# Designing a nanobody against a Slackia exigua response regulator

The target is a response regulator transcription factor from Slackia exigua, possibly a single domain of it.

Target sequence: MGEGRTLEARYNELAGEFKLTPREVEVMMYLYRGRTKAYIAETLFLTENTVRGHAKHLYAELDVHSRRDLLDLIDAVDTDSQRTDARSLRSEG

Starting nanobody: QVQLVESGGALVQPGGSLRLSCAASGFIFSITSLRWYRQAPGKEREWVAGMLIRVPFTSYEDSVKGRFTISRDDARNTVYLQMNSLKPEDTAVYYCNVKGDDEYWGQGTQVTVSS

Predicted complex (target, then binder):
Amino acid sequence: MGEGRTLEARYNELAGEFKLTPREVEVMMYLYRGRTKAYIAETLFLTENTVRGHAKHLYAELDVHSRRDLLDLIDAVDTDSQRTDARSLRSEG
Amino acid sequence: QVQLVESGGALVQPGGSLRLSCAASGFIFSITSLRWYRQAPGKEREWVAGMLIRVPFTSYEDSVKGRFTISRDDARNTVYLQMNSLKPEDTAVYYCNVKGDDEYWGQGTQVTVSS
Repeated sequence: MGEGRTLEARYNELAGEFKLTPREVEVMMYLYRGRTKAYIAETLFLTENTVRGHAKHLYAELDVHSRRDLLDLIDAVDTDSQRTDARSLRSEG
Repeated sequence: QVQLVESGGALVQPGGSLRLSCAASGFIFSITSLRWYRQAPGKEREWVAGMLIRVPFTSYEDSVKGRFTISRDDARNTVYLQMNSLKPEDTAVYYCNVKGDDEYWGQGTQVTVSS
């Protein structure tokens, strides 16, 4: 598990890198802590269906396919320094 | 113009290994993830493995964890799927997928695991 960085810093990095909406970030935070979609809906004053939609989009944006993968991704974020930016997949020319 | 071309699919015996390749040509803006999907006869296409570009993270569908490895070679503009300990249930057409500002698919390569 990652140490030395707050969960908030990890959430913010993922939000920036993957263009997550504020609602998706909130849903991600609760899912990370093991909350049910019912709990999230009640807490955010949304329907469960709306929460399910946000979670679906969140998973799609992060390209994760299970809660375990989501947790592992969040734990893998580790930047106390500058990151290397991603580049397009193309031939050198 | 972007083109993804898979190769490496073959007929192999159970327990065998294959390495699939996906060569990309053209320019894909702002790549976020590289993925492999597969589709067995009569089934929906399913995600197999993924690699994020902006955060060094790989992930795998449960049935292939420990057997399959996604990787890339930026110099060759190629994505790989190393498949070890192949089983008959791995029989499928395998598709390469790249997501950036748009999403791109290859045409697929057939993998058949049979005695």

The site is mostly helical, with hydrophobic target residues such as F18 and L73 among acidic ones such as E17, D63 and D72. Numbering is sequential along each chain and follows no antibody scheme.

Initially, the binder's CDR2 residues L52, V55 and F57 cover the hydrophobic patch, while its CDR1 residue R35 forms a salt bridge with target D63. Every mutation is in the binder, and each step is compared with the baseline, the best design so far. All structures and outcomes are predictions, untested by experiment.

## Step 1: F29S, T32S, L52Y

Problem: Would ordering this variant give a better binder?

Solution: No, a worse one is predicted. CDR1's F29 and T32 have no steady contacts, whereas L52 rests on target F18 and L73. The variant cannot be placed reliably, leaving the cause open. The baseline stands.

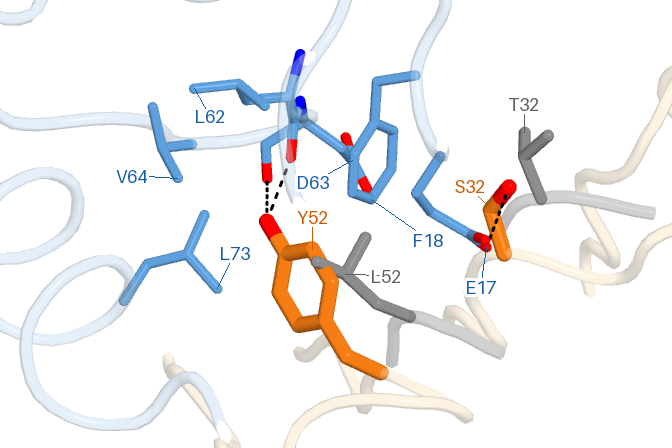
L52Y and T32S near target E17, F18 and L73, with old side chains gray, new ones orange and target residues blue. Only one of the repeated predictions is pictured each time, with dashes for its possible hydrogen bonds; only those that persist from model to model count as bonds in the text.

## Step 2: F29S, F57Y, T58A

Problem: Do these mutations impair binding?

Solution: Yes, modelled binding is impaired, so they are dropped. F57 lies against target D72 and L73; its neighbor T58 has no steady partner. Burying a new hydroxyl could be costly, but no dependable pose confirms this.

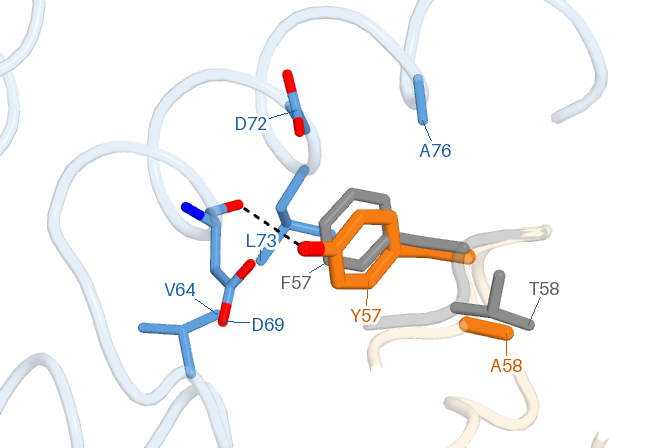
F57Y and T58A near target D69, D72 and L73.

## Step 3: S33L, V55I, F57Y

Problem: Is this variant worth synthesizing for tighter binding?

Solution: No, it is expected to bind worse. Three contacting side chains grow: CDR1's S33 on target D63, V55 on target F18 and L73, and F57. Their new positions are uncertain, and none is kept.

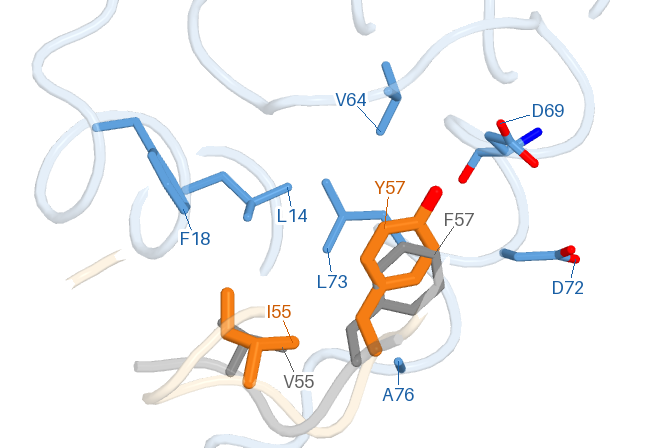
F57Y and V55I near target F18, D72 and L73.

## Step 4: F29S, T32S, F57Y

Problem: What is the binding outcome?

Solution: A predicted reduction, with no reliable pose, so the baseline stays. Only F57 has steady contacts beforehand, which casts suspicion on F57Y without isolating it.

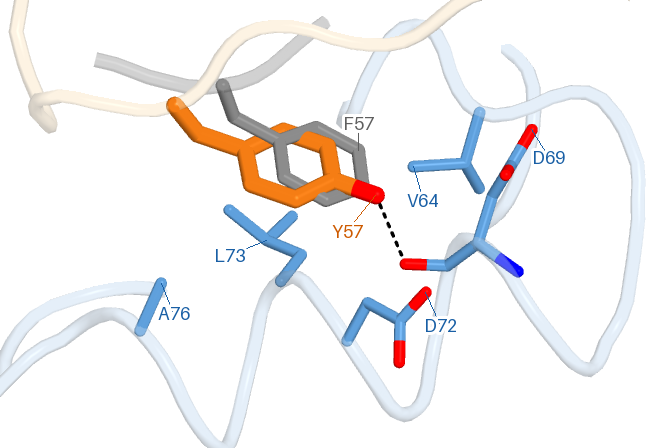
F57Y near target D72, L73 and A76.

## Step 5: R35V, K99W, D101Q

Problem: Do these mutations make the binder stickier?

Solution: No, it is computed to be far less sticky and is discarded. Valine cannot reproduce R35's salt bridge to target D63, a plausible cause. However, CDR3 also changes, at K99, which grazes target A60 and E61, and at D101, which lacks steady contacts. The new arrangement is unresolved.

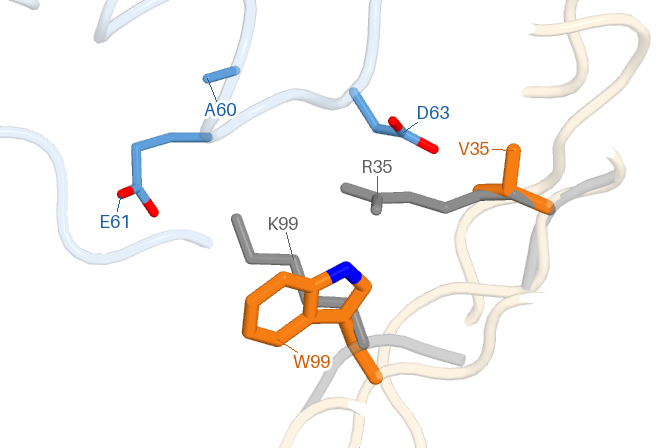
K99W and R35V, laid onto the earlier pose, near target A60, E61 and D63.

## Step 6: F27Y, L52F, F57Y

Problem: What do these mutations do to the interaction?

Solution: They loosen it in the model and are dropped. CDR1's F27 has no steady contact, while the other two mutations add bulk where the binder meets target L73. Without a trustworthy pose, blame cannot be assigned.

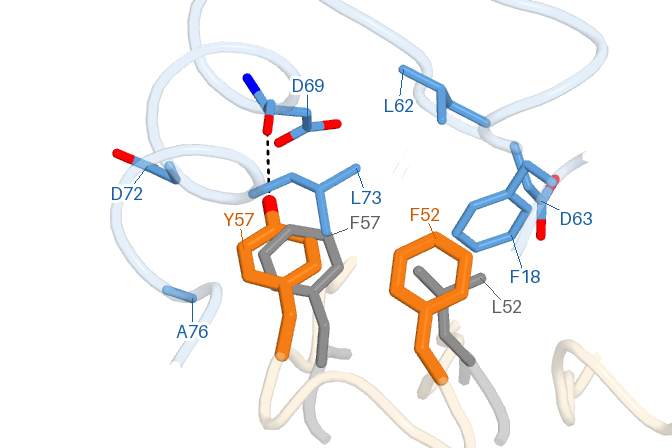
F57Y and L52F near target F18, D72 and L73.

## Step 7: S33L, L52Y, V55I

Problem: Would ordering this combination give a better binder?

Solution: Yes, a better one is predicted, and it becomes the baseline. L33 keeps serine's contact with target D63 and also reaches F18. Y52 still covers target F18 and L73, and adds hydrogen bonds to the backbone of L62 and D63. I55 retains target L73 and trades F18 for A76 and V77. The pose shifts, bringing binder T32 against target E17.

The larger side chains probably fill the patch better together. Each also appears in an earlier losing combination, so context seems to matter.

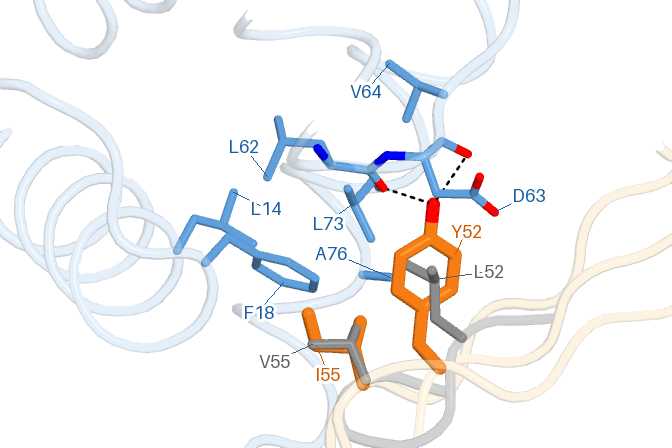
L52Y and V55I near target F18, L62, D63, L73 and A76.

## Step 8: Y52R

Problem: Is binding impaired by Y52R?

Solution: Yes, severely, according to the prediction, so Y52 stays. No convincing pose emerges, but a flexible, charged arginine probably cannot replace a ring that both covers target F18 and L73 and bonds to the backbone.

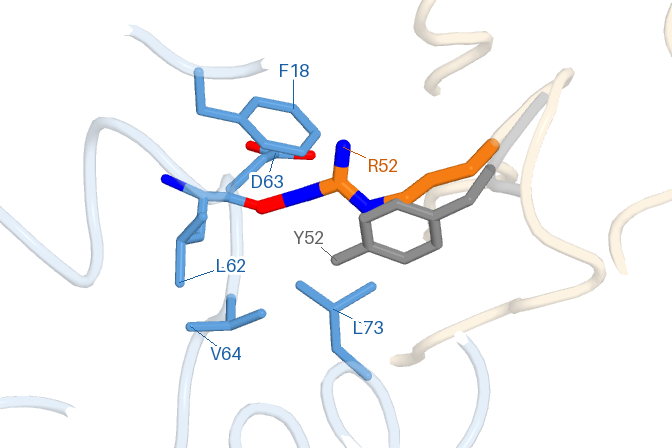
Y52R near target F18, L62, D63 and L73.

## Step 9: L33A

Problem: Is L33A worth synthesizing for tighter binding?

Solution: No, it is expected to bind far worse, and L33 stays. Leucine spans target F18 and D63. Alanine is presumably too short to do so, although its placement is uncertain.

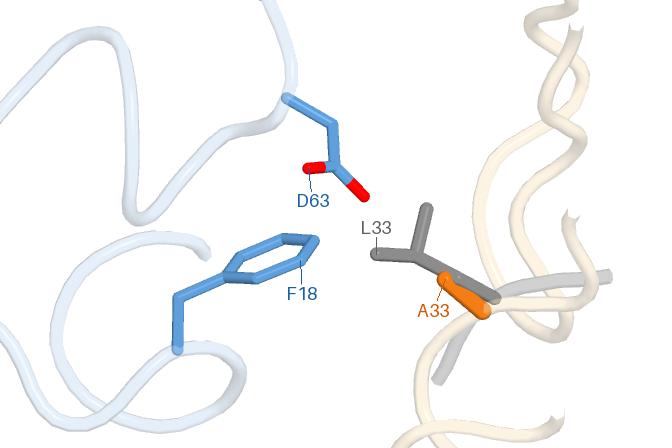
L33A near target F18 and D63.

## Step 10: R54N

Problem: What is the binding outcome of R54N?

Solution: A computed reduction, so CDR2 keeps R54. Both residues touch target E17, and asparagine even adds a hydrogen bond to it. Losing positive charge beside an acidic residue may outweigh that bond.

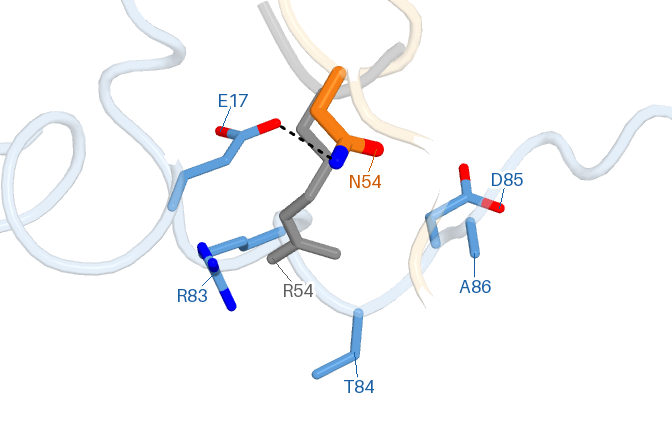
R54N near target E17, R83 and D85.

## Step 11: G26N, L33A, L34K

Problem: Do these CDR1 mutations make the binder stickier?

Solution: No, it is predicted to be far less sticky, and the baseline holds. G26 and L34 only brush target R90 and L89, respectively. The variant has no credible pose, but L33A, very damaging alone, could explain the loss.

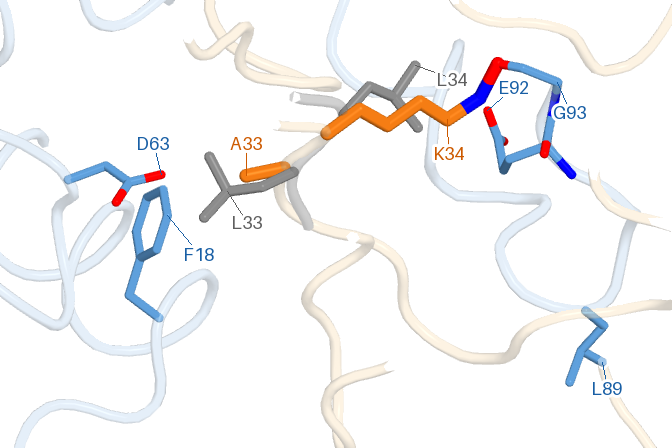
L33A and L34K near target F18, D63 and L89.

## Step 12: S59T

Problem: What does S59T do to the interaction?

Solution: It tightens the modelled interaction and joins the baseline. Serine at this CDR2 position scarcely reaches target D69, whereas threonine sits against it, probably helped by its extra methyl group.

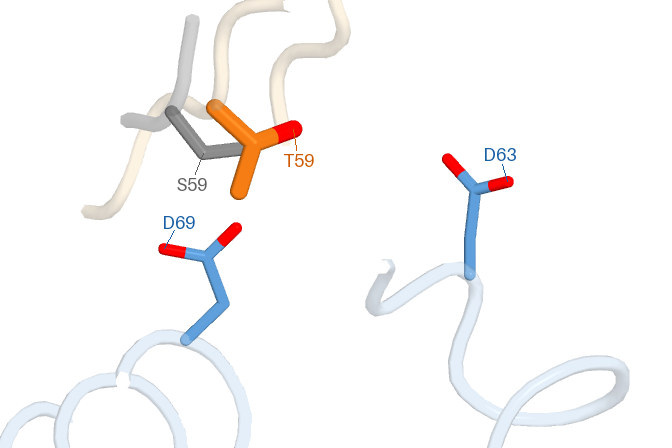
S59T near target D63 and D69.

## Step 13: Y52N

Problem: Would ordering Y52N give a better binder?

Solution: No, a far worse one is predicted, so Y52 remains. Asparagine hydrogen-bonds to target E17 but gives up tyrosine's packing and backbone bonds. As the pose shifts, binder F57 gains target V64, while binder F27, I31 and T32 lose target R90, L89 and F18, respectively. A small polar group apparently cannot anchor this position.

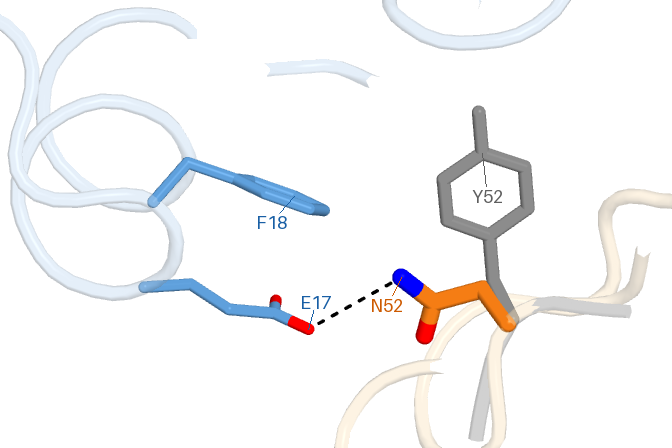
Y52N near target E17 and F18, with the old binder laid onto the new pose.

## Step 14: F29S, I31F, T32S

Problem: Do these CDR1 mutations impair binding?

Solution: Not at all; predicted binding is enhanced, and all three enter the baseline. S32 keeps threonine's contacts with target E17 and F18 and adds a hydrogen bond to E17. Position 29 still has no steady partner, and position 31 loses target L89.

The pose shifts, forming salt bridges from binder R54 to target E17 and from binder D101 to target K19. Binder F27 and L34 release target R90 and L89. The polar gains may outweigh these losses, but no single mutation can claim the credit.

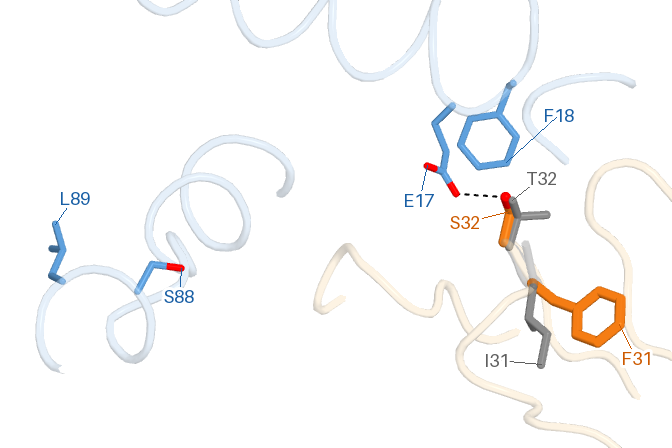
T32S and I31F near target E17, F18 and L89.

## Step 15: F31G, L33Y, I55T

Problem: Is this variant worth making for tighter binding?

Solution: No, it is expected to bind far worse and is set aside. Position 31 stays without steady contacts, Y33 still meets target F18 and D63, and T55 still meets target L73, A76 and V77. However, the pose shifts, position 55 loses its backbone hydrogen bond to target D80, and binder S32 leaves target E17. Polar threonine may also suit the hydrophobic patch poorly, though its effect is not isolated.

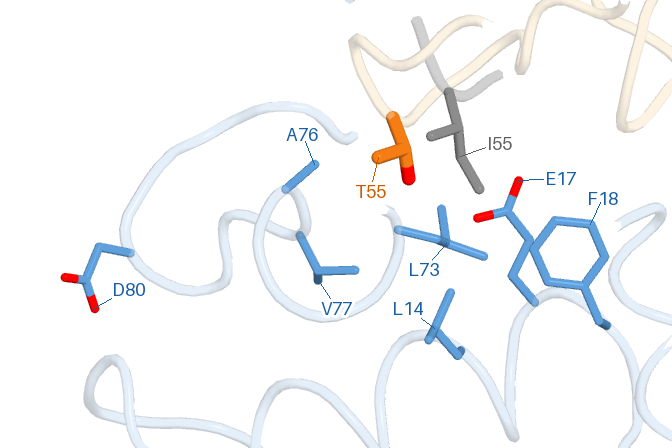
I55T near target L73, A76, V77 and D80.

## Step 16: S32E

Problem: What is the binding outcome of S32E?

Solution: A predicted reduction, so S32 stays. Glutamate still touches target E17 and F18 but loses the hydrogen bond to E17, and the two negative charges probably repel.

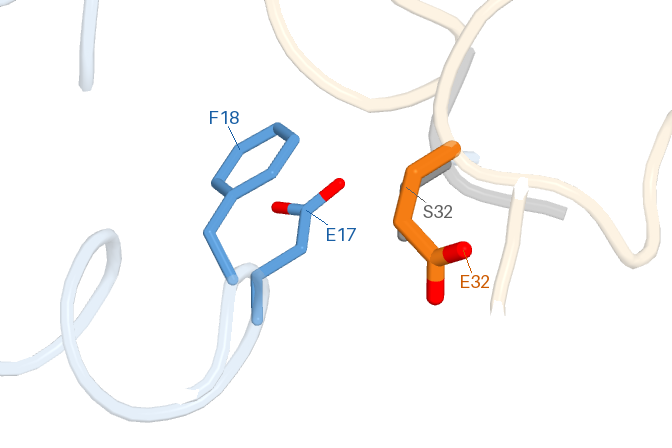
S32E near target E17 and F18.

## The resulting design

The best design comes from step 14 and carries F29S, I31F, T32S, S33L, L52Y, V55I and S59T. It is predicted to bind far better than the starting nanobody, with moderate confidence in the modelled interface.

Final sequence: QVQLVESGGALVQPGGSLRLSCAASGFISSFSLLRWYRQAPGKEREWVAGMYIRIPFTTYEDSVKGRFTISRDDARNTVYLQMNSLKPEDTAVYYCNVKGDDEYWGQGTQVTVSS

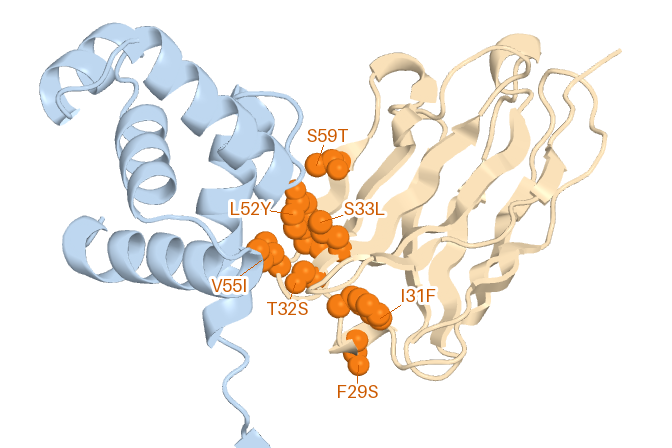
The final complex, with the target pale blue, the binder pale orange and side chains that differ from the start as orange spheres.

## What this target wants

The predictions favor hydrophobic coverage of target F18 and L73. Single mutations give the strongest support to binder Y52, a ring that also bonds to the target backbone, and L33, a sizeable aliphatic side chain. Binder I55 and F57 extend this coverage. Threonine is favored over serine at binder position 59, although its contact is not evident in the final pose.

Around that core, the models favor complementary polar groups: binder R35 with target D63, binder S32 and R54 with target E17, and binder D101 with target K19.

On the binder, the predictions argue against shrinking L33, putting arginine or asparagine at 52, neutralizing R54 or placing an acid at 32. F57Y, R35V, L33Y and I55T also warrant caution, though they appear only in losing combinations and are never tested alone.